# What a Nanobody Needs to Bind Ribosome-Recycling Factor from *Leptospira biflexa*

Target, ribosome-recycling factor from *Leptospira biflexa* serovar Patoc: MVDEIIKSMQSKMDKTVDALKKDFGTIRTGKANPMMVEDVRVDYYGTLTPLNQLGKIACPEPRVILITPFEKGMLKDIEKAIFAASLGLTPNNDGSSIRINIPELTGERRKELAKVVKQKAEEKKVAIRNIRRDANDELKKHQSEMSQDEVKGHQDKIQKITDSYIAKLGDLEKEKEKEITTL

Starting nanobody, numbered sequentially along the chain shown: QVQLVESGGGLVQAGGSLRLSCAASGRTFSRLSMGWFRQAPGKEREFVAAIRWEDDNTYYADSVKGRFTISRDNAKNTVYLQMNSLKPEDTAVYYCAARVPRDGSSDESDAEDYWGQGTQVTVSS

Computed backbone of the complex, before any changes:
Amino acid sequence: MVDEIIKSMQSKMDKTVDALKKDFGTIRTGKANPMMVEDVRVDYYGTLTPLNQLGKIACPEPRVILITPFEKGMLKDIEKAIFAASLGLTPNNDGSSIRINIPELTGERRKELAKVVKQKAEEKKVAIRNIRRDANDELKKHQSEMSQDEVKGHQDKIQKITDSYIAKLGDLEKEKEKEITTL
Amino acid sequence: QVQLVESGGGLVQAGGSLRLSCAASGRTFSRLSMGWFRQAPGKEREFVAAIRWEDDNTYYADSVKGRFTISRDNAKNTVYLQMNSLKPEDTAVYYCAARVPRDGSSDESDAEDYWGQGTQVTVSS
């Protein structure tokens, strides 16, 4: 009963952490990320095909995207598709792979993104606290089945778990802010 | 001049299996890069699977990974698509395609594309 309440709470909190990771993945900081090009549509046998199905996309350095096509004959088509996607990215074709260097952010843009990162993290921390509140409310429905010491023990456990998830969100926020200020 | 003939299409229940074949004639099969594509009614043609002639490496669309397997038999000049765990959304005309380097060229981008006529696969719920 209580174990199911806590398990459900943790599941919702895990999803909240995953949602923040996804939000941070969409913020362009100058750090290379395969998601930047993986959906670029490439002409393969006359068929527009997502790039991630035609080659390996890696980030060997923080500001470099490296695309190694499964077939070398695709290099020109991939290069053309990246230019056509108008992403502000300049592919460099070396005959075996395509390399994209990601430009640095301006100081003004860095400040704008830092505010977005802080706002997104706070929204998720609020969501965590709401999940905690719901779990405590559910615990109260079974209060007559437990001693006061048992109820307090469960509430303390819920709070301890909550604090760990708040810390996880704080760590994600700190890592993203560092990425913005150092790249 | 490469001629491609697909076979093996048909009607199958969801969860079932089919094996498509694409026989190639006219050129040495060992230099043919081959792939399967499909087009469902009202949708754009999409990539399904490919096999690279140099090393038999295989590549799959995300929607079919783990369910479909492409393979080749050089003695029969034939490429196969084993389709398992079929779903209604796999219903489409399946096309075989081949890419052939032009004579006297080692440049993979200097190649000709050939297509089969297609074979219908229908997966009933």

Every structure and effect described here is computed by a structure prediction model, not measured, and real binding may differ.

## 1. R99Q/D113G

What happens when two charged CDR3 residues of the starting design are replaced, R99 by neutral glutamine and D113 by glycine, which has no side chain?

Result: Predicted binding is reduced, and the starting design stays the current lead. In it, R99 and D113 both pack against the target's Y45. The model finds no reliable placement for the mutant, so its new contacts cannot be read. Glycine leaves less to pack on Y45, which may contribute, but the two edits are not separated.

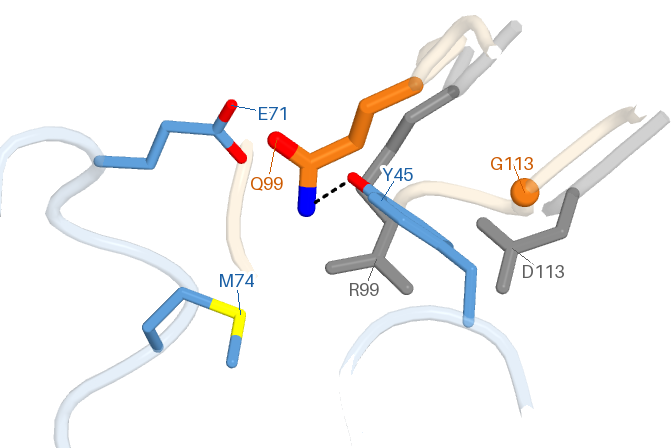
R99Q/D113G, with old side chains in gray, new ones in orange and target residues Y45, E71 and M74 in blue. Only one of the repeated predictions is pictured each time, with dashes for its possible hydrogen bonds; the text follows the consensus of the predictions, so the two can differ.

## 2. E54D/S109G/D113F

Can the starting design take a shorter acid at E54 in CDR2, along with S109G and D113F in CDR3?

Result: This mutant ranks lower, so nothing is carried forward. E54 has no lasting contact in the lead, while S109 packs on the target's G73 and D113 on its Y45. An aromatic ring at 113 might seem a natural partner for Y45, yet the mutant's pose is too uncertain to show whether they meet. The drop cannot be assigned to any one edit.

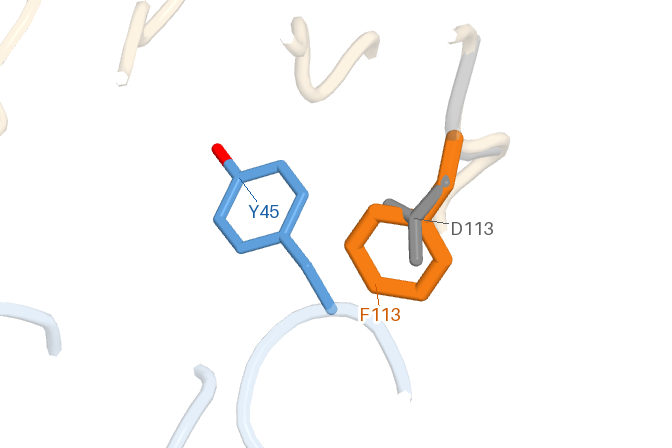
D113F laid onto the earlier design's pose, near target residue Y45.

## 3. N57Y/R102P/S109D

What if CDR2 gains an aromatic residue through N57Y, while CDR3 takes R102P and S109D?

Result: The mutant is expected to be a far stronger binder, and all three edits carry forward into the new current lead. N57 had no steady contact; Y57 packs on the target's F70. Nearby, the binder's Y59 gains hydrogen bonds to Y44 and E71 and also packs on Y44. Position 109 loses its G73 contact, and 102 touches nothing steadily before or after. The new aromatic contact probably helps, though the edits arrived together.

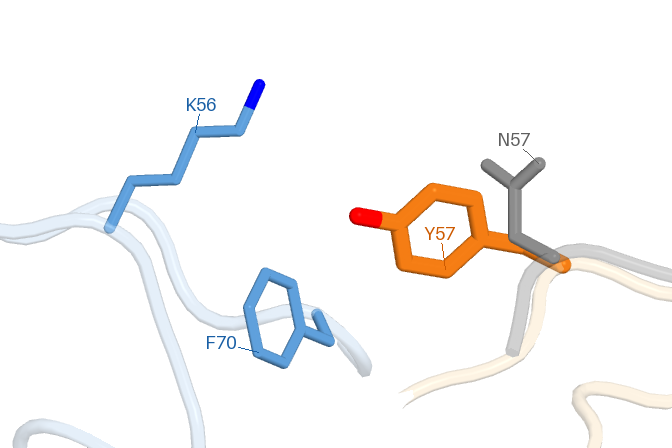
N57Y beside target residues K56 and F70.

## 4. W53G

W53 is a large aromatic residue in CDR2. What does reducing it to glycine do?

Result: The edit is predicted to be beneficial, and G53 joins the current lead. Neither W53 nor G53 makes a steady contact, so any effect must be indirect. Elsewhere, D109 now forms a salt bridge with the target's K76, and R45 hydrogen-bonds to the backbone of G46. In exchange, S33 loses a backbone hydrogen bond to Y45, and F47 loses its packing on Q53. Removing bulk may let the binder settle differently.

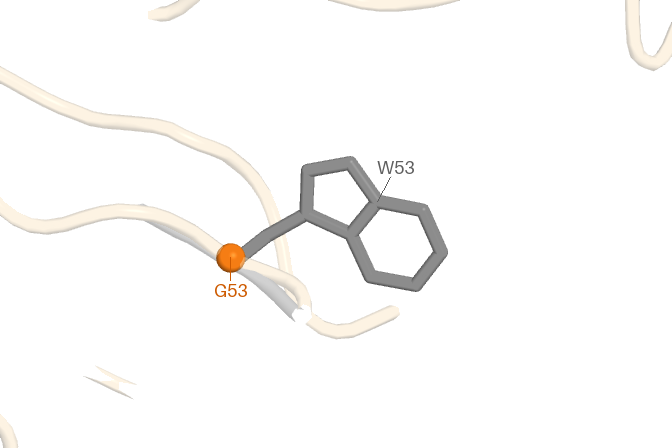
W53G, with no target residue close enough to be drawn.

## 5. Y57I

Position 57 in CDR2 now holds tyrosine. Would isoleucine, greasy but not aromatic, serve as well?

Result: No; the mutant ranks far lower, and Y57 stays. Tyrosine packs on the target's F70, whereas isoleucine makes no steady contact. The salt bridge from the binder's E44 to R41 also disappears, although S33 regains its backbone hydrogen bond to Y45. Because this is a single edit, the loss belongs to position 57, and it suggests that F70 prefers an aromatic partner to a merely hydrophobic one.

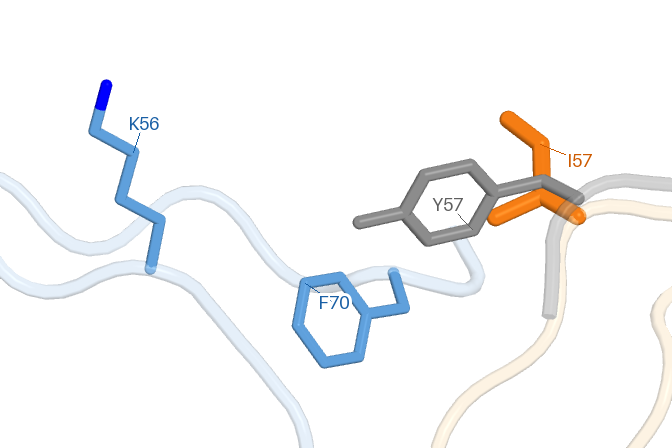
Y57I beside target residues K56 and F70.

## 6. R31I/P101A

How does the current lead respond to R31I in CDR1 together with P101A in CDR3?

Result: Predicted binding is improved, and both edits carry forward. Neither position has a steady target contact before or after. The gains lie elsewhere: S33 hydrogen-bonds to Y45 through both its backbone and its side chain, and F47 packs on Q53. R52 and Y59 lose their packing on E71. The contacts do not show how the edits cause these shifts, or which edit matters more.

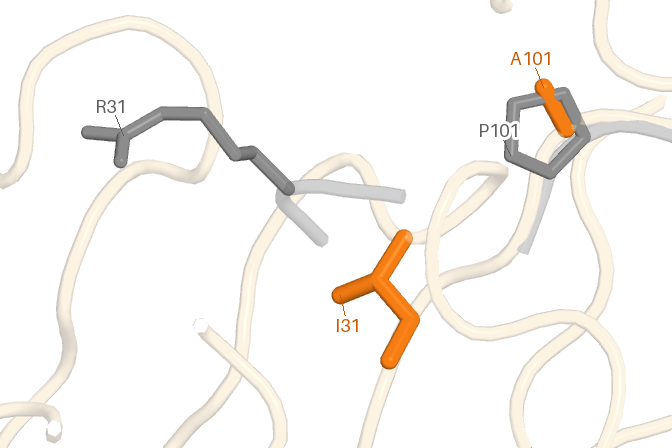
R31I/P101A, with the old binder laid onto the new pose and no target residue close enough to be drawn.

## 7. S33W/Y59L

Can CDR1 accept a bulky tryptophan at S33 while Y59 in CDR2 becomes leucine?

Result: The pair is predicted to be severely damaging, so the lead is unchanged. There, S33 hydrogen-bonds to the target's Y45 and E71, while Y59 hydrogen-bonds to Y44 and packs on Y44 and F70. The model cannot place the mutant with confidence. Leucine has no hydroxyl and cannot replace tyrosine's side-chain hydrogen bond, a likely part of the problem, but tryptophan's share is unknown.

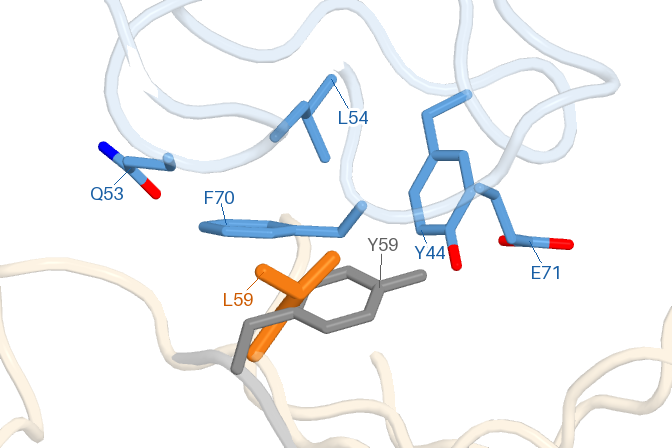
Y59L laid onto the earlier design's pose, near target residues Y44, Q53, L54, F70 and E71.

## 8. E54S/D109S

Are the acids at E54 in CDR2 and D109 in CDR3 needed, or will serine do at both?

Result: Predicted binding is essentially unchanged, and the lead keeps its acids. E54 had no steady contact to lose. D109 gives up its salt bridge with the target's K76, and S109 only grazes G73 and K76. The salt bridge may therefore add little here, unless E54S offsets its loss.

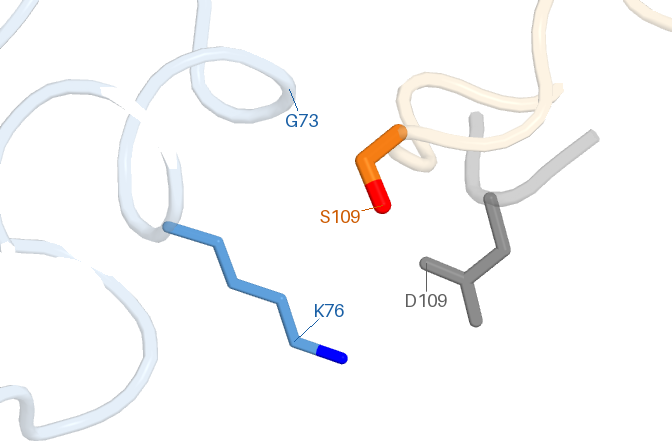
D109S beside target residues G73 and K76.

## 9. A97Y/R99N/D113M

Three CDR3 positions change at once: A97Y adds a large ring, R99N removes a charge and D113M swaps an acid for a hydrophobic residue. Does the loop cope?

Result: The mutant is expected to be a far weaker binder, and none of the edits is kept. In the lead, all three residues pack on the target's Y45, and R99 also offers it a backbone hydrogen bond. No trustworthy pose emerges for the mutant. Tyrosine may be too large for alanine's place, but this group cannot prove it.

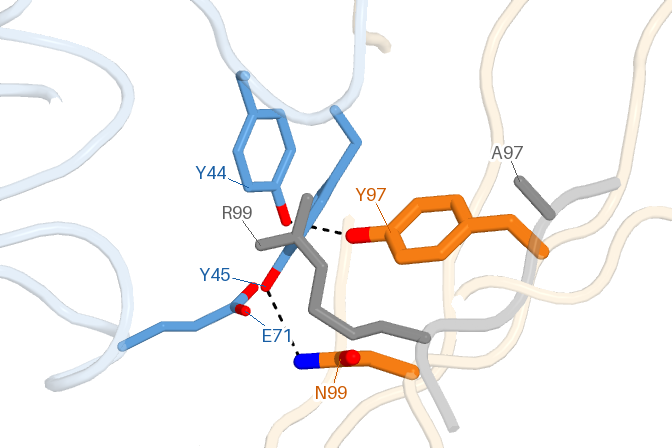
A97Y and R99N near target residues Y44, Y45 and E71.

## 10. A97I/E108T/D109N

What if CDR3 receives a moderately larger residue through A97I and loses two negative charges through E108T and D109N?

Result: This combination is predicted to be deleterious, and the lead stands. I97 still packs on the target's Y45. E108, however, had packed on K72 and G73 and hydrogen-bonded to G73's backbone; T108 makes only slight contact with G73. N109 loses the salt bridge with K76. S33's hydrogen bonds to Y45 vanish too. Fewer acids facing the two lysines could weaken attraction, though the edits remain entangled.

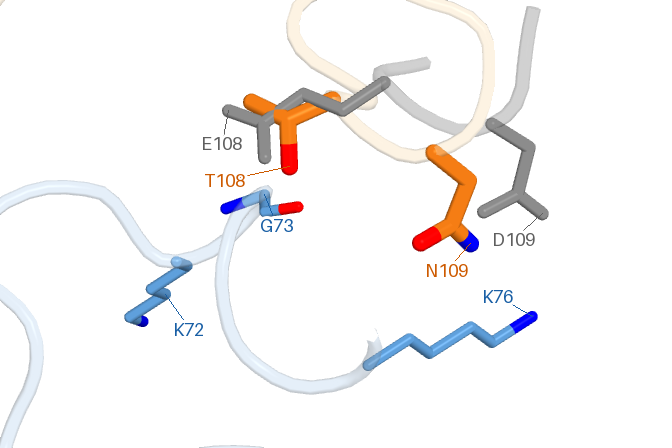
E108T and D109N beside target residues K72, G73 and K76.

## 11. A101P/D109S

A101P restores an earlier proline in CDR3, and D109S removes an acid from the same loop. Do they work together?

Result: The mutant ranks lower, so A101 and D109 remain. Position 101 has no steady contact with either residue. S109 keeps only a faint touch on the target's K76 in place of the salt bridge, and F47 loses Q53, while Y59 gains packing on E71. Proline's rigidity may disfavor the loop's shape, but the pair does not isolate that effect.

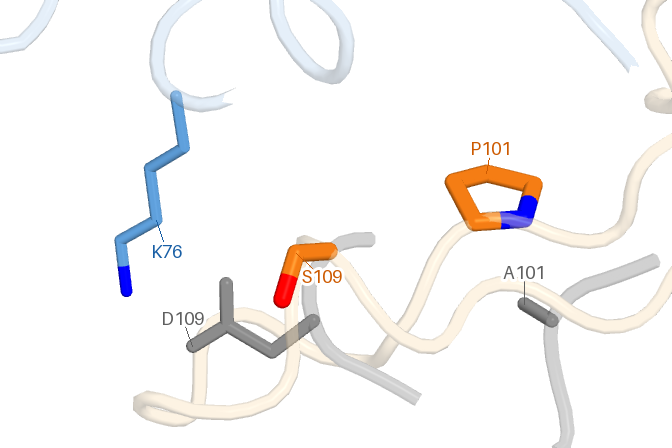
A101P/D109S, with the old binder laid onto the new pose and target residue K76 drawn.

## 12. R52S/Y59S/D109E

Can small serines replace R52 and Y59 in CDR2 while D109 in CDR3 becomes the longer acid glutamate?

Result: Predicted binding is greatly reduced, and the lead does not change. Its R52 hydrogen-bonds to the backbone of the target's F70, Y59 engages Y44 and F70, and D109 pairs with K76. The mutant has no dependable pose. Serine lacks the ring with which Y59 packs, a plausible cost, while D109E at least preserves the charge.

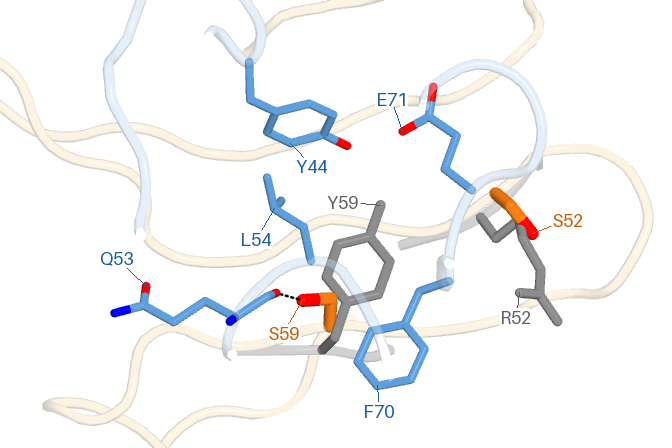
R52S and Y59S near target residues Y44, Q53, L54, F70 and E71.

## 13. S33H

Would histidine, larger but still polar, improve on S33 in CDR1?

Result: It is predicted to be deleterious, so serine stays. H33 actually gains packing on the target's Y44, Y45 and E71 and keeps its hydrogen bonds to Y45. It loses the one to E71, however, and elsewhere F47 loses Q53 and E108 loses its hydrogen bond to G73. The extra bulk may disturb neighboring contacts: more local packing need not mean a better interface.

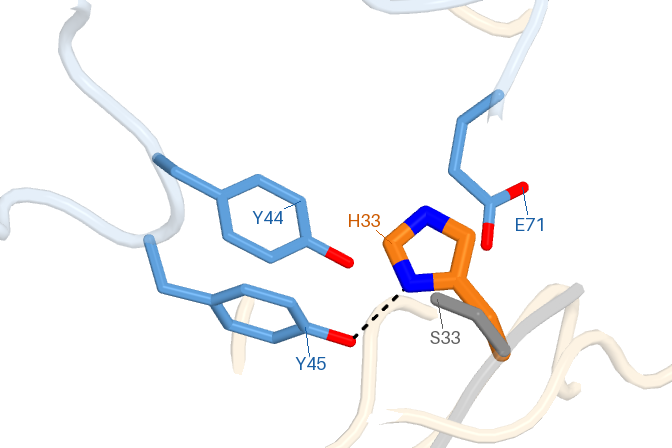
S33H beside target residues Y44, Y45 and E71.

## 14. S33D/Y59E/D113L

What follows from adding acids at S33 in CDR1 and Y59 in CDR2 while removing one from CDR3 with D113L?

Result: The mutant ranks far lower, and the lead is retained. S33 and Y59 make the hydrogen bonds described earlier, and D113 packs on the target's Y45. No pose is predicted reliably. New negative charges near the target's E71 would be expected to repel it, though D113L may also contribute.

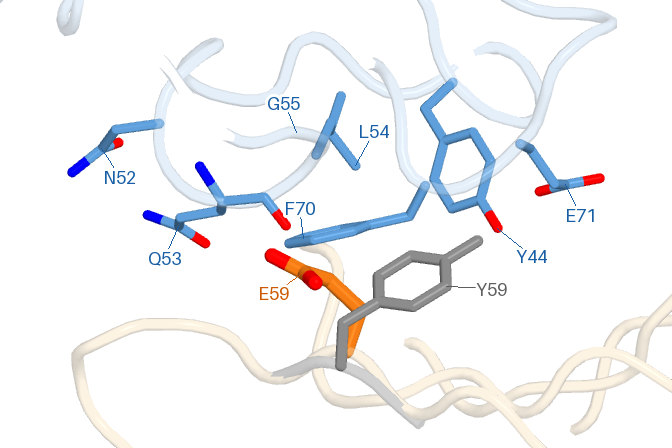
Y59E laid onto the earlier design's pose, near target residues Y44, N52, Q53, L54, G55, F70 and E71.

## 15. E108G

How much does the side chain of E108 in CDR3 matter if glycine removes it?

Result: The edit is predicted to be neutral, and the lead keeps E108. Glutamate packs on the target's K72 and G73 and hydrogen-bonds to G73's backbone; G108 does none of this steadily. Since nothing else changes in the sequence, those contacts appear to contribute little to the prediction.

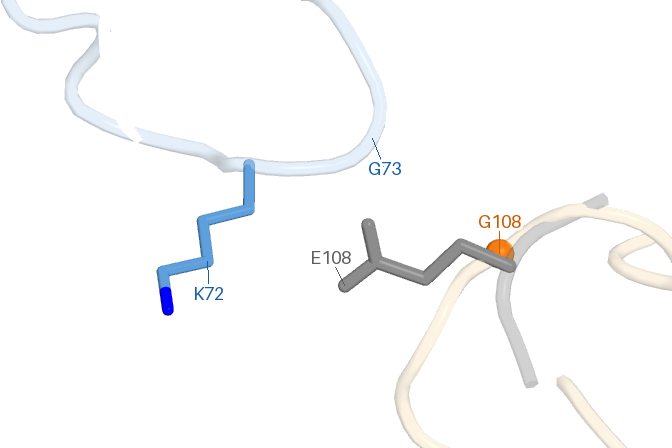
E108G beside target residues K72 and G73.

## 16. G35A

Is there room for one small methyl group at G35 in CDR1?

Result: G35A is predicted to be tolerated, with no clear gain, so glycine stays in the lead. G35 only brushes the target's Y45, whereas A35 packs on it, and Y59 gains packing on E71. These additions seem too modest to shift the ranking.

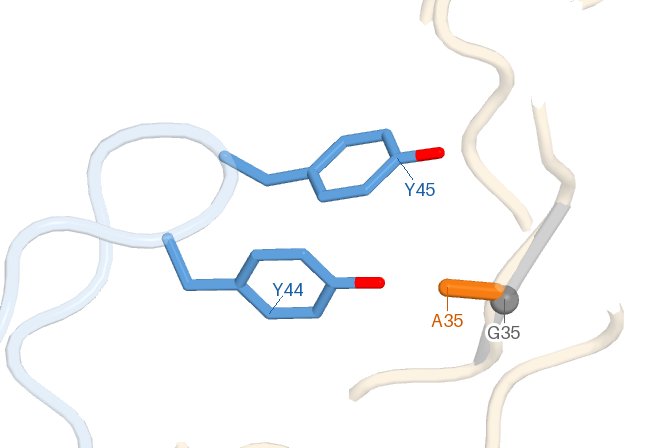
G35A beside target residues Y44 and Y45.

## 17. G35D/Y59F/D113G

What if G35 in CDR1 becomes an acid, Y59 in CDR2 loses only its hydroxyl, and D113 in CDR3 becomes glycine?

Result: This mutant is expected to be a far weaker binder, and the lead holds. Y59F keeps the aromatic ring but cannot make tyrosine's side-chain hydrogen bond to the target's Y44, which may matter. G35D adds charge beside Y45, and D113G removes a side chain that packs there. Without a confident pose, their shares stay unresolved.

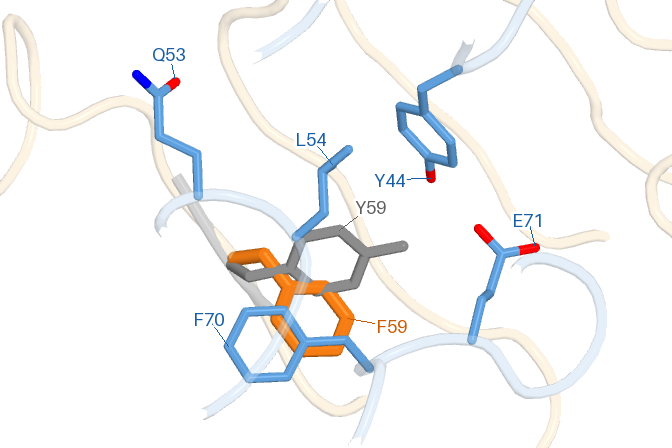
Y59F laid onto the earlier design's pose, near target residues Y44, Q53, L54, F70 and E71.

## What this target wants from a binder

The overall best design carries R31I, W53G, N57Y, P101A, R102P and S109D, and is predicted to bind far better than the start: QVQLVESGGGLVQAGGSLRLSCAASGRTFSILSMGWFRQAPGKEREFVAAIRGEDDYTYYADSVKGRFTISRDNAKNTVYLQMNSLKPEDTAVYYCAARVAPDGSSDEDDAEDYWGQGTQVTVSS

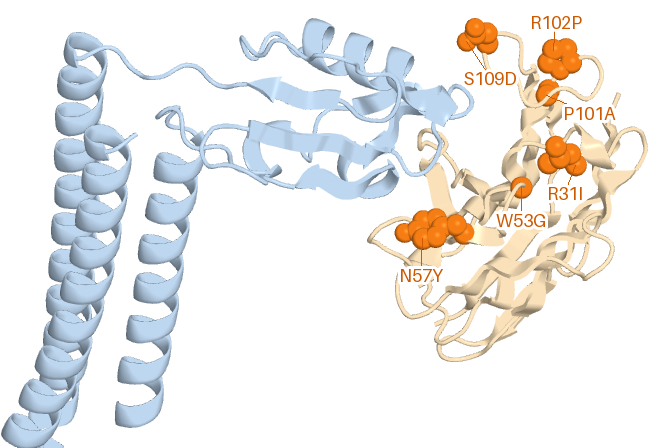
The whole final complex, with the target in pale blue, the binder in pale orange and the side chains that differ from the start as orange spheres.

The predictions most clearly favor an aromatic residue at binder position 57, facing the target's F70: isoleucine alone costs a great deal. They also favor glycine over tryptophan at 53. At 33, a small polar serine suits Y45 and E71; histidine alone is worse, and mutants with tryptophan or aspartate fare badly.

Tyrosine at 59 looks valuable for both its ring and its hydroxyl. Leucine, serine, glutamate and phenylalanine all appear in much weaker mutants, but always beside other edits. The same caution applies to A97, R99 and D113, which pack on Y45: no combination changing them helps. R52, which reaches F70's backbone, was also replaced only in a group.

Some contacts look optional. E108 can become glycine, and G35 can become alanine, with little predicted change. An acid at 109 can pair with K76, but serine there is neutral in one pair and part of a weaker one in another. The predictions therefore favor keeping the aromatic and small polar core, avoiding bulk at 33 and 53, and being wary of new acids near E71.